# Mutating a minibinder against a clostridial ANTAR domain-containing protein

The starting design is a helical minibinder of 68 residues that sits against a helix, and the neighbouring strand and loop, of an ANTAR domain-containing protein from Clostridia. Every structure and outcome here comes from computation, and none from laboratory measurement.

The target: MVNIIVAFSSQKDGINIRNLLMRHGHNVVTVCTNGAAVSQAVDQMEGSDGIVVSGYKYQDMTYSDLLADLPDTWQMIVMASPGNLSHIFEYNVIKIPMPVKVYDLFTTLQAIETTIMRRRRKRREKPKERSSAERALLEHAKSLLMETKNMSEIEAHRYIQKCSMDNGTNMVETAQMVIEIYSQA

The starting binder: NLDAYKQVFLQAADDPEERIQFLLFFIYLKNPSLLTPEQREIAEKWYEENKDDIPDFAKELYQELRSQ

Backbone model:
Amino acid sequence: MVNIIVAFSSQKDGINIRNLLMRHGHNVVTVCTNGAAVSQAVDQMEGSDGIVVSGYKYQDMTYSDLLADLPDTWQMIVMASPGNLSHIFEYNVIKIPMPVKVYDLFTTLQAIETTIMRRRRKRREKPKERSSAERALLEHAKSLLMETKNMSEIEAHRYIQKCSMDNGTNMVETAQMVIEIYSQA
Amino acid sequence: NLDAYKQVFLQAADDPEERIQFLLFFIYLKNPSLLTPEQREIAEKWYEENKDDIPDFAKELYQELRSQ
């Protein structure tokens, strides 16, 4: 089920859109009247994906200011007049002209939700493959240290951890650096 | 809406080969006569491999075009 945040400067408009979406089975998690509230709601759902159904501007910011603050896992729809939409050039914003045609809103939501669900499935597959590849990379780095520097496995692991901490790199980045250094020896 | 589907899919797709295959599928939905027979075959294969991840409105349109 895909999370939807509704964000309009008019609370009445936001509630009307929420009610329309919920009547058609969509999961509206909150209705916001300003950009700061949207950012806070997204931050409270750390690591999530979803859709922001937004007006053109709020009291505190425009859609563009909010878009710059959103994680790339959150897709923005802007519902506004054709005049306001003509000023939207961000290609990662989906535009829906007001007054809304219900068919256009719901086919647009269907397209976005299907793409989010596809990404979630591919992410589940990729983390498994990535984790295996990451383990193989780490094991390769440890093997090089054991062979070239006569370290035990425990010593090689602690060496990579220390390098990670000292350089501010994650373990995978650190293992790549170790491979590059010690493969040349 | 097909344009929204294209926009969102291409935003999420990083593989150049898949982007090309999807664009052929998108053109198929808009007007199959713009495609060569080889290009139509690529679009049709992509559909069969991905049909569980395609919006219902696009799947219905594809099936209607295919029956013509």

The binder's first helix lays Tyr5, Val8 and Phe9 against the target, while its Gln7 hydrogen-bonds to target backbone. Binder residues Glu18, Asn50 and Asp53 gather around the target's Arg118, and the binder's Pro55, Asp56 and Phe57 cover the area near target Gln110 and Ala111. The starting design is our first running best.

## Round 1: Gln7Glu/Val8Ile

Does Gln7Glu/Val8Ile improve, impair or maintain binding? The prediction is that it impairs it.

Gln7, in the first helix, hydrogen-bonds to the backbone of target Tyr91 and Val93 and rests on Ile94. Glutamate, lacking the amide's donor group, holds no steady contact. Ile8 keeps valine's contacts with target Ile94, Ile112 and Thr115 and adds Ala111. Position 7 is the likelier culprit, though the mutations come together.

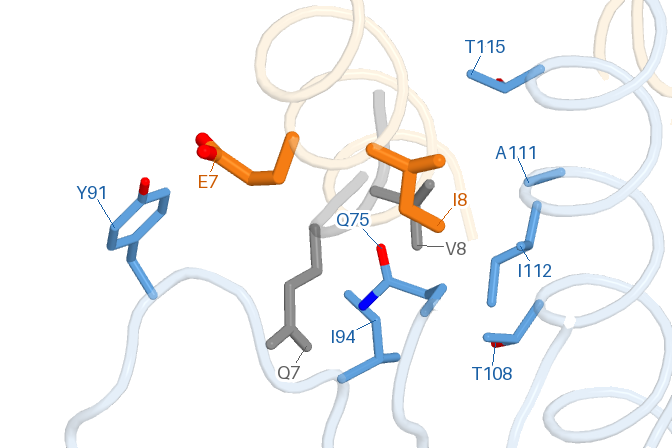
Val8Ile and Gln7Glu near target Tyr91, Ile94, Ile112 and Thr115, with old side chains gray, new ones orange and target residues blue. These views use one predicted model apiece and draw its polar contacts as dashes; the discussion ignores those that don't recur across predictions.

## Round 2: Glu18Tyr/Ile54Glu

What happens to affinity when Glu18Tyr/Ile54Glu is introduced? Predicted affinity falls sharply.

Glu18, in the second helix, forms a salt bridge with target Arg118 that neutral tyrosine cannot make. Ile54, in a loop, only grazes target Thr114, but glutamate might disturb the binder's own packing. The variant cannot be placed reliably, so both explanations are conjecture.

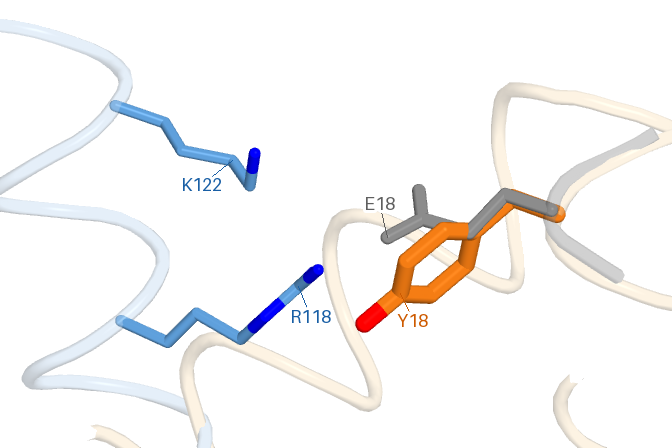
Glu18Tyr, laid onto the earlier pose, beside target Arg118 and Lys122.

## Round 3: Phe9Trp/Asn50Lys

What does Phe9Trp/Asn50Lys do to the strength of the complex? It is expected to weaken it greatly.

Phe9 lies against target Arg118, and Asn50, in the third helix, hydrogen-bonds to the same arginine. No trustworthy arrangement emerges for the variant. Tryptophan may crowd the site, and lysine may repel the arginine.

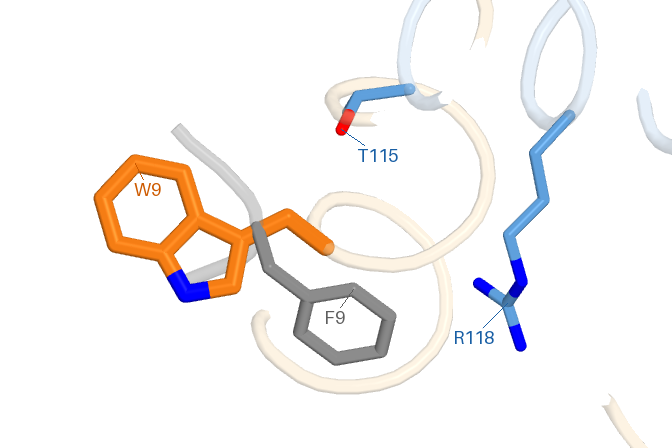
Phe9Trp, laid onto the earlier pose, with target Thr115 and Arg118.

## Round 4: Asp53Asn

How would you sum up the consequence of Asp53Asn? Reduced binding, according to the prediction.

Asp53, in the loop before the fourth helix, leans on target Arg118 and forms a salt bridge with Arg121. Asparagine still touches Arg118 but offers Arg121 only a hydrogen bond, and the binder shifts. Since the side chains are nearly the same shape, the negative charge probably matters.

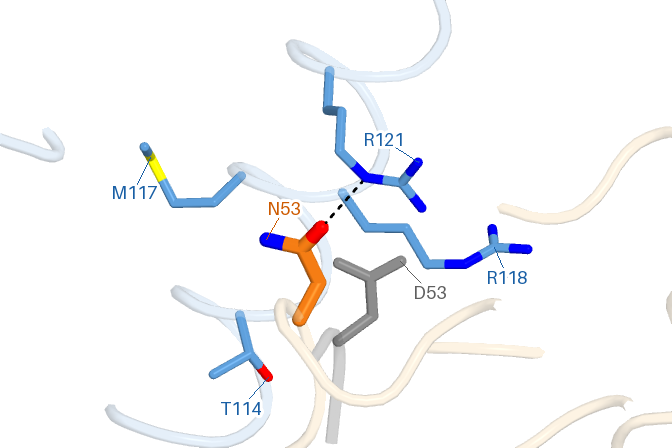
Asp53Asn among target Thr114, Arg118 and Arg121.

## Round 5: Phe9Tyr/Glu18Ile

Does Phe9Tyr/Glu18Ile bind more tightly than the running best? No, it is predicted to bind far less tightly.

Both original residues meet target Arg118. Tyrosine adds a hydroxyl to the ring at 9, while isoleucine removes the charge at 18. Losing the salt bridge is a plausible cause, but the variant's position is uncertain and neither mutation is isolated.

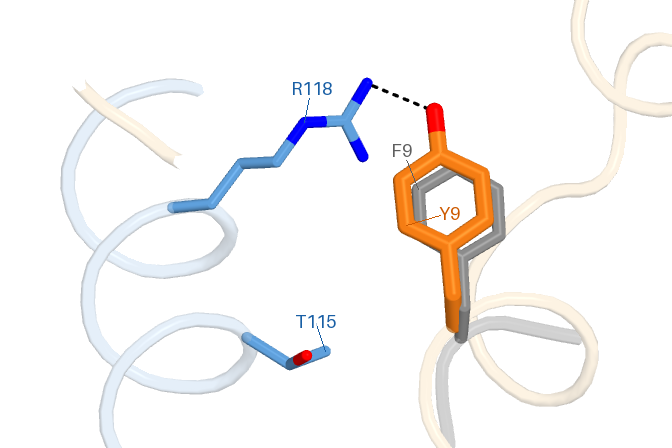
Phe9Tyr next to target Thr115 and Arg118.

## Round 6: Gln7Glu/Asp53Tyr

Is Gln7Glu/Asp53Tyr likely to help, hurt or leave binding alone? It likely hurts, by the computed result.

There is no dependable view of this complex. Chemically, the pair gives up both the amide that bonds to target Tyr91 and Val93 and the carboxylate that pairs with Arg121, and either loss could contribute.

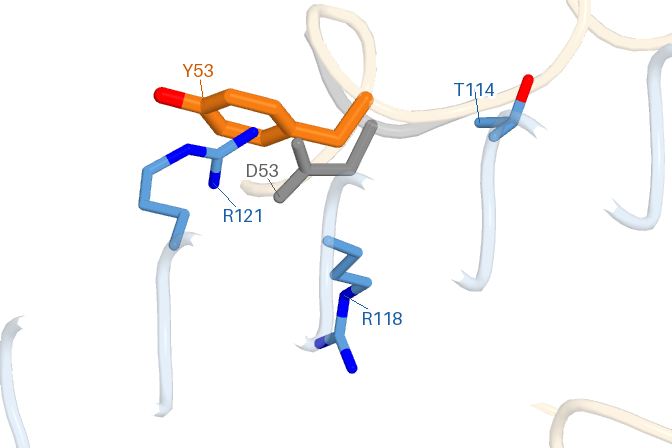
Asp53Tyr, laid onto the earlier pose, facing target Arg118 and Arg121.

## Round 7: Gln7Lys

Where does affinity go with Gln7Lys? It is predicted to fall.

Lysine can donate hydrogen bonds, but it is longer, charged and unable to accept them. Its contacts cannot be assigned with confidence, yet this lone mutation suggests that the target backbone at Tyr91 and Val93 suits glutamine's neutral amide.

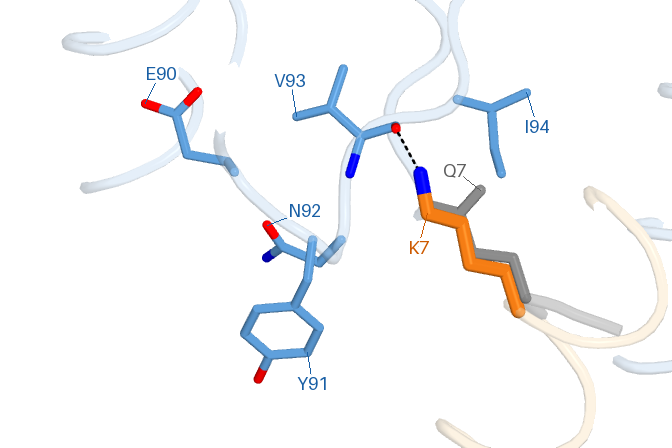
Gln7Lys alongside target Tyr91, Asn92, Val93 and Ile94.

## Round 8: Glu18Asp/Asp53Arg

How does Glu18Asp/Asp53Arg affect the strength of the complex? The modelled complex is much weaker.

Aspartate shortens the acid that pairs with target Arg118, while arginine reverses the charge facing Arg121. Repulsion at 53 is the natural suspect, although no clear placement is available to check and the two effects cannot be separated here.

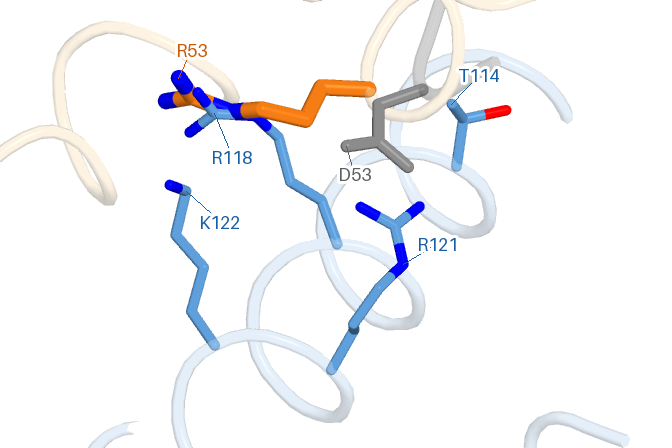
Asp53Arg, laid onto the earlier pose, near target Arg118, Arg121 and Lys122.

## Round 9: Val8Ile/Phe57Ile

What is the consequence of Val8Ile/Phe57Ile for binding? A predicted reduction.

Val8 nestles among target Ile94, Ile112 and Thr115, and Phe57, in the fourth helix, covers Thr107 and Ala111. How the variant sits is unresolved. Isoleucine may be too large at 8, or a poor substitute for a flat ring at 57.

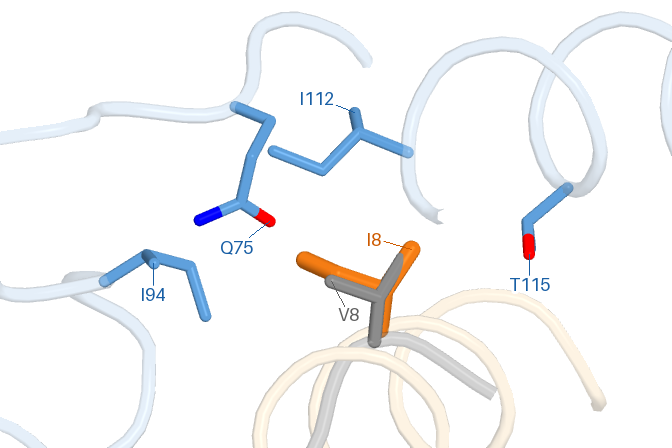
Val8Ile among target Ile94, Ile112 and Thr115.

## Round 10: Tyr5Val/Asp53Tyr

Is Tyr5Val/Asp53Tyr a tighter binder than the running best? No, its computed binding is far weaker.

Valine removes the first-helix ring resting on target Ala111, and tyrosine at 53 again removes the charge that meets Arg121. Both losses could matter, but the variant has no settled position to show how.

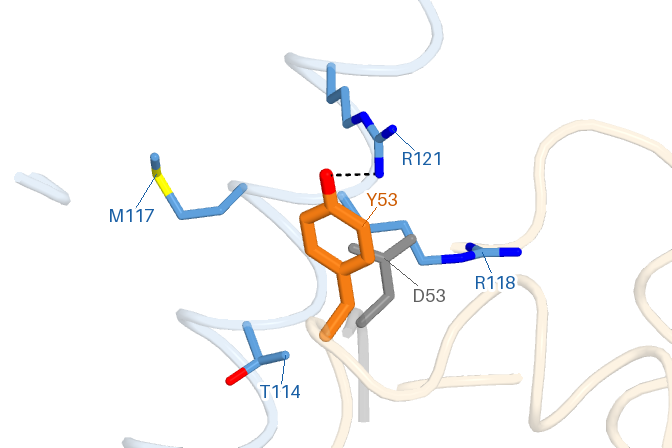
Asp53Tyr with target Thr114, Arg118 and Arg121.

## Round 11: Tyr5Phe

Should Tyr5Phe improve binding, impair it or maintain it? It is expected to impair it.

Only a hydroxyl disappears. Phenylalanine rests on target Ala111 as tyrosine does, although the binder shifts. The contacts do not explain the loss.

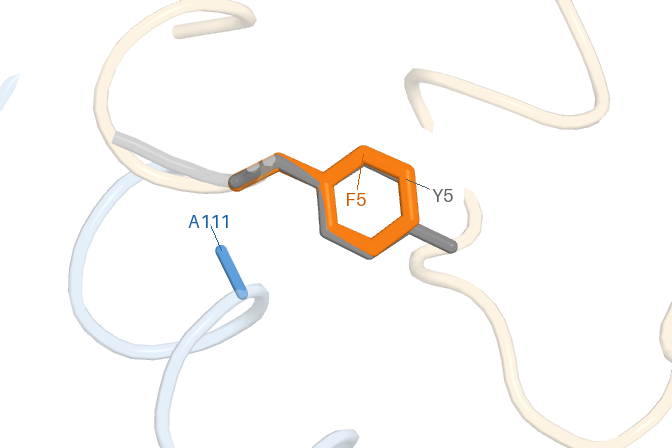
Tyr5Phe at target Ala111, with the old binder laid onto the new pose.

## Round 12: Phe57Ser

What becomes of affinity with Phe57Ser? Predicted affinity drops steeply.

Small, polar serine cannot cover target Thr107 and Ala111 as phenylalanine does, and no convincing complex is found. This single mutation suggests that the ring matters, whether for the interface or for supporting the binder's fold.

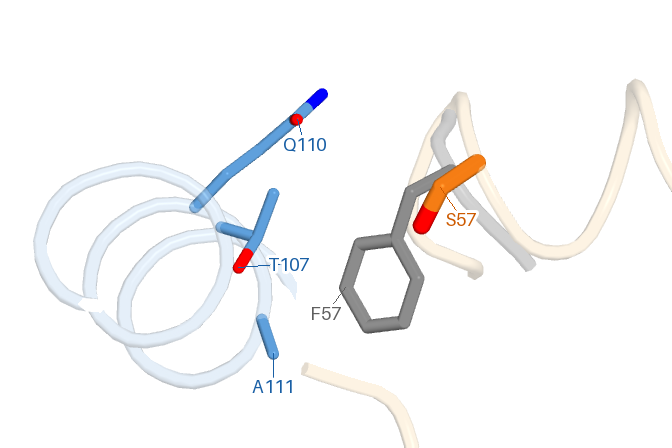
Phe57Ser opposite target Thr107, Gln110 and Ala111.

## Round 13: Gln7Phe/Val8Tyr

Does Gln7Phe/Val8Tyr change the strength of the complex? Yes, it weakens it greatly in the prediction.

Phenylalanine cannot make glutamine's hydrogen bonds to target Tyr91 and Val93, and tyrosine may overfill valine's place by Ile112 and Thr115. With the binder's placement in doubt, these remain inferences.

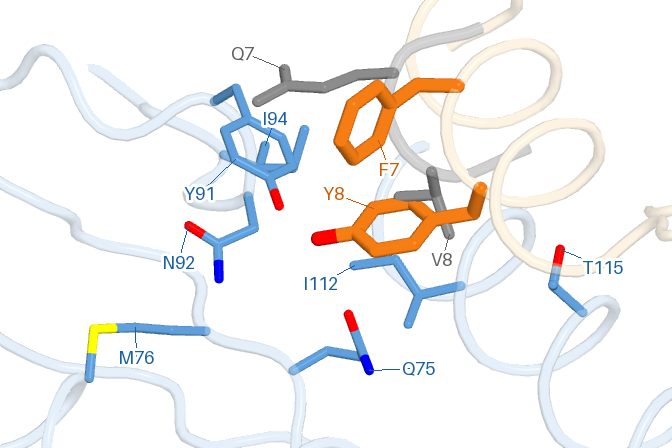
Val8Tyr and Gln7Phe near target Tyr91, Ile94, Ile112 and Thr115.

## Round 14: Pro55Ile/Asp56Glu

What does Pro55Ile/Asp56Glu mean for binding? Greatly reduced binding is predicted.

Pro55 fits against target Gln110, Ala111 and Thr114, and the backbone of Asp56 hydrogen-bonds to Gln110. The variant's contacts are uncertain. Replacing a rigid proline and lengthening its neighbour may unsettle the entry to the fourth helix.

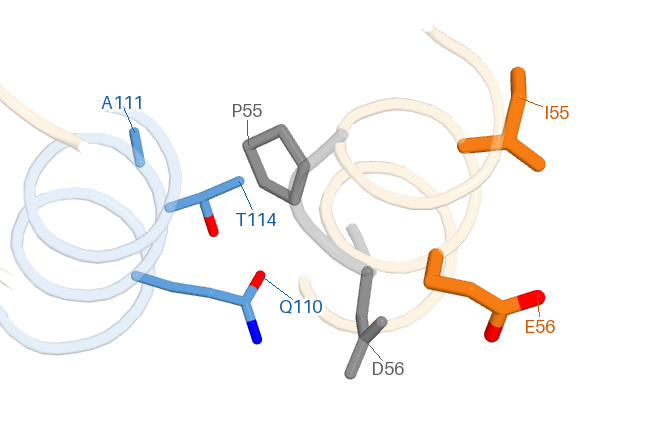
Pro55Ile and Asp56Glu, laid onto the earlier pose, by target Gln110, Ala111 and Thr114.

## Round 15: Ala12Leu/Asp52Glu

Does Ala12Leu/Asp52Glu hold the target more tightly than the running best? Yes, more tightly by prediction, and it becomes the running best.

Ala12, in the first helix, just brushes target Thr115. Leucine reaches Gln75, Thr115, Ile116 and Arg119, apparently filling spare room with hydrophobic surface. Loop position 52 makes no lasting target contact with either acid, so leucine is the likelier cause, though it is not tested alone. As the binder shifts, its Phe9 gains target Thr115 and its Val8 leaves Ile94.

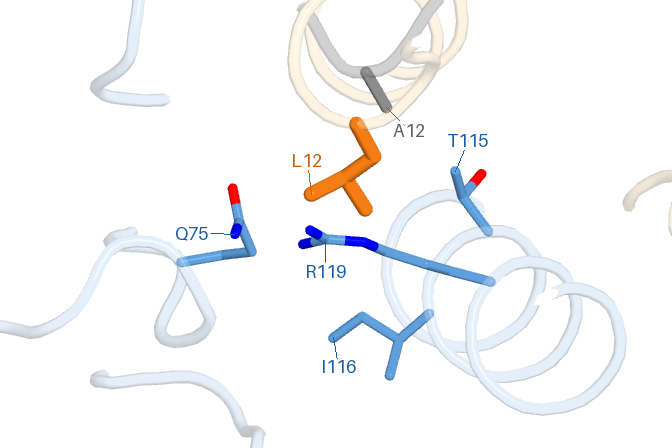
Ala12Leu against target Gln75, Thr115, Ile116 and Arg119.

## Round 16: Glu18Asp

On this new background, does Glu18Asp improve, impair or maintain binding? It is predicted to improve it, and joins Leu12 and Glu52 in the running best.

The shorter acid keeps the salt bridge with target Arg118. The binder shifts, its Asp14 gains a salt bridge with target Arg123, and its Pro55 leaves Thr114. That new pairing may explain the gain. The result also strengthens the suspicion against Asp53Arg in round 8, though the background differs.

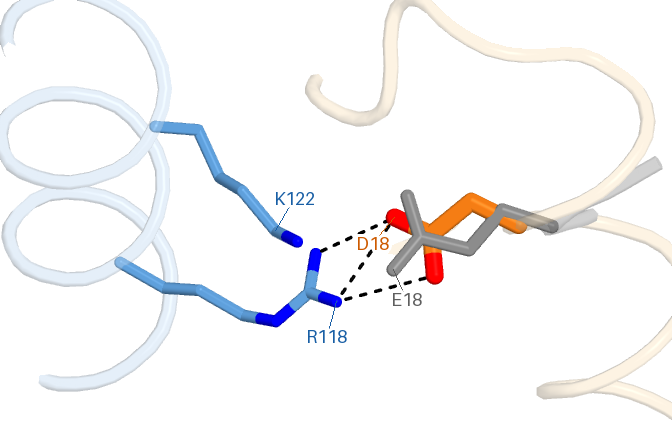
Glu18Asp beside target Arg118 and Lys122.

## Round 17: Ala4Arg/Tyr5Leu

What happens to affinity when Ala4Arg/Tyr5Leu is added? Computed affinity falls a long way, and the running best stands.

Ala4, in the first helix, scarcely reaches target Ile94 and Thr108. Arginine lies against both, hydrogen-bonds to Thr108 and the Lys95 backbone, and forms a salt bridge with Asp104. Leu5 still touches target Ala111. These richer contacts do not explain the decline. Losing tyrosine may contribute, since Tyr5Phe alone is also unfavorable.

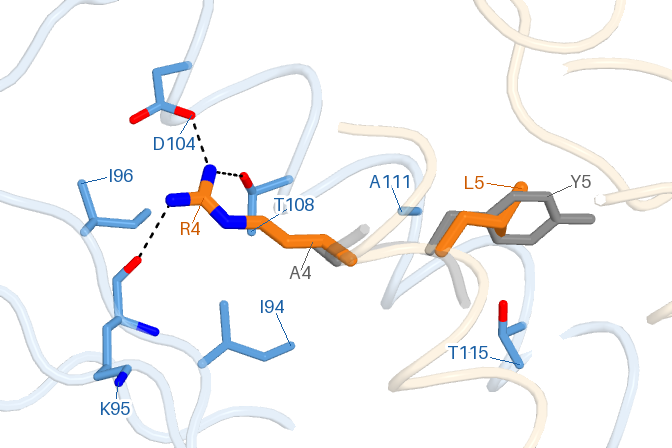
Ala4Arg and Tyr5Leu near target Ile94, Lys95, Asp104, Thr108 and Ala111.

## What this target wants

The best design overall comes from round 16 and carries Ala12Leu/Glu18Asp/Asp52Glu. It is predicted to bind far better than the start, with a confidently modelled interface.

The final binder: NLDAYKQVFLQLADDPEDRIQFLLFFIYLKNPSLLTPEQREIAEKWYEENKEDIPDFAKELYQELRSQ

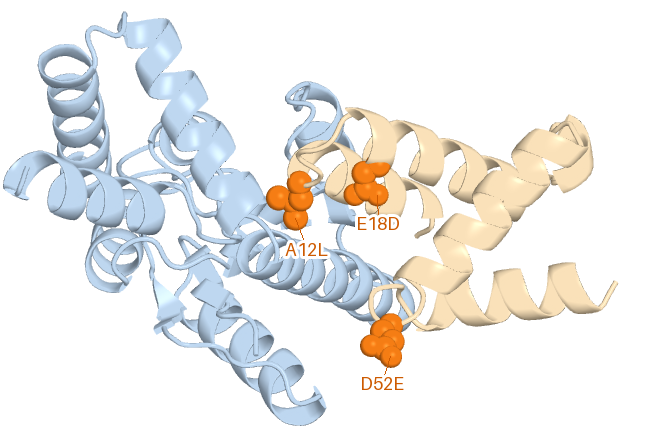
The whole final complex, with the target pale blue, the binder pale orange and side chains that differ from the start as orange spheres.

The predictions favor a first helix that fits closely against the target, with tyrosine at binder position 5, compact valine at 8, phenylalanine at 9 and leucine at 12. Glutamine at 7 supplies hydrogen bonds to target backbone. Further along, Pro55 and Phe57 cover target Ala111 and its neighbours, while Asp56 bonds to Gln110.

They also favor acids facing the target's arginines: Asp18 with Arg118, Asp53 with Arg121, and Asp14 with Arg119 and Arg123. The binder's Asn50 adds a hydrogen bond to Arg118.

Single mutations argue against neutralizing position 53, putting lysine at 7, removing the hydroxyl at 5 or shrinking 57 to serine. Paired mutations warn, less specifically, against extra bulk at 8 or 9, losing the acid at 18, positive charge at 50 or 53, and replacing Pro55. Extra contacts alone are no guarantee of better predicted binding.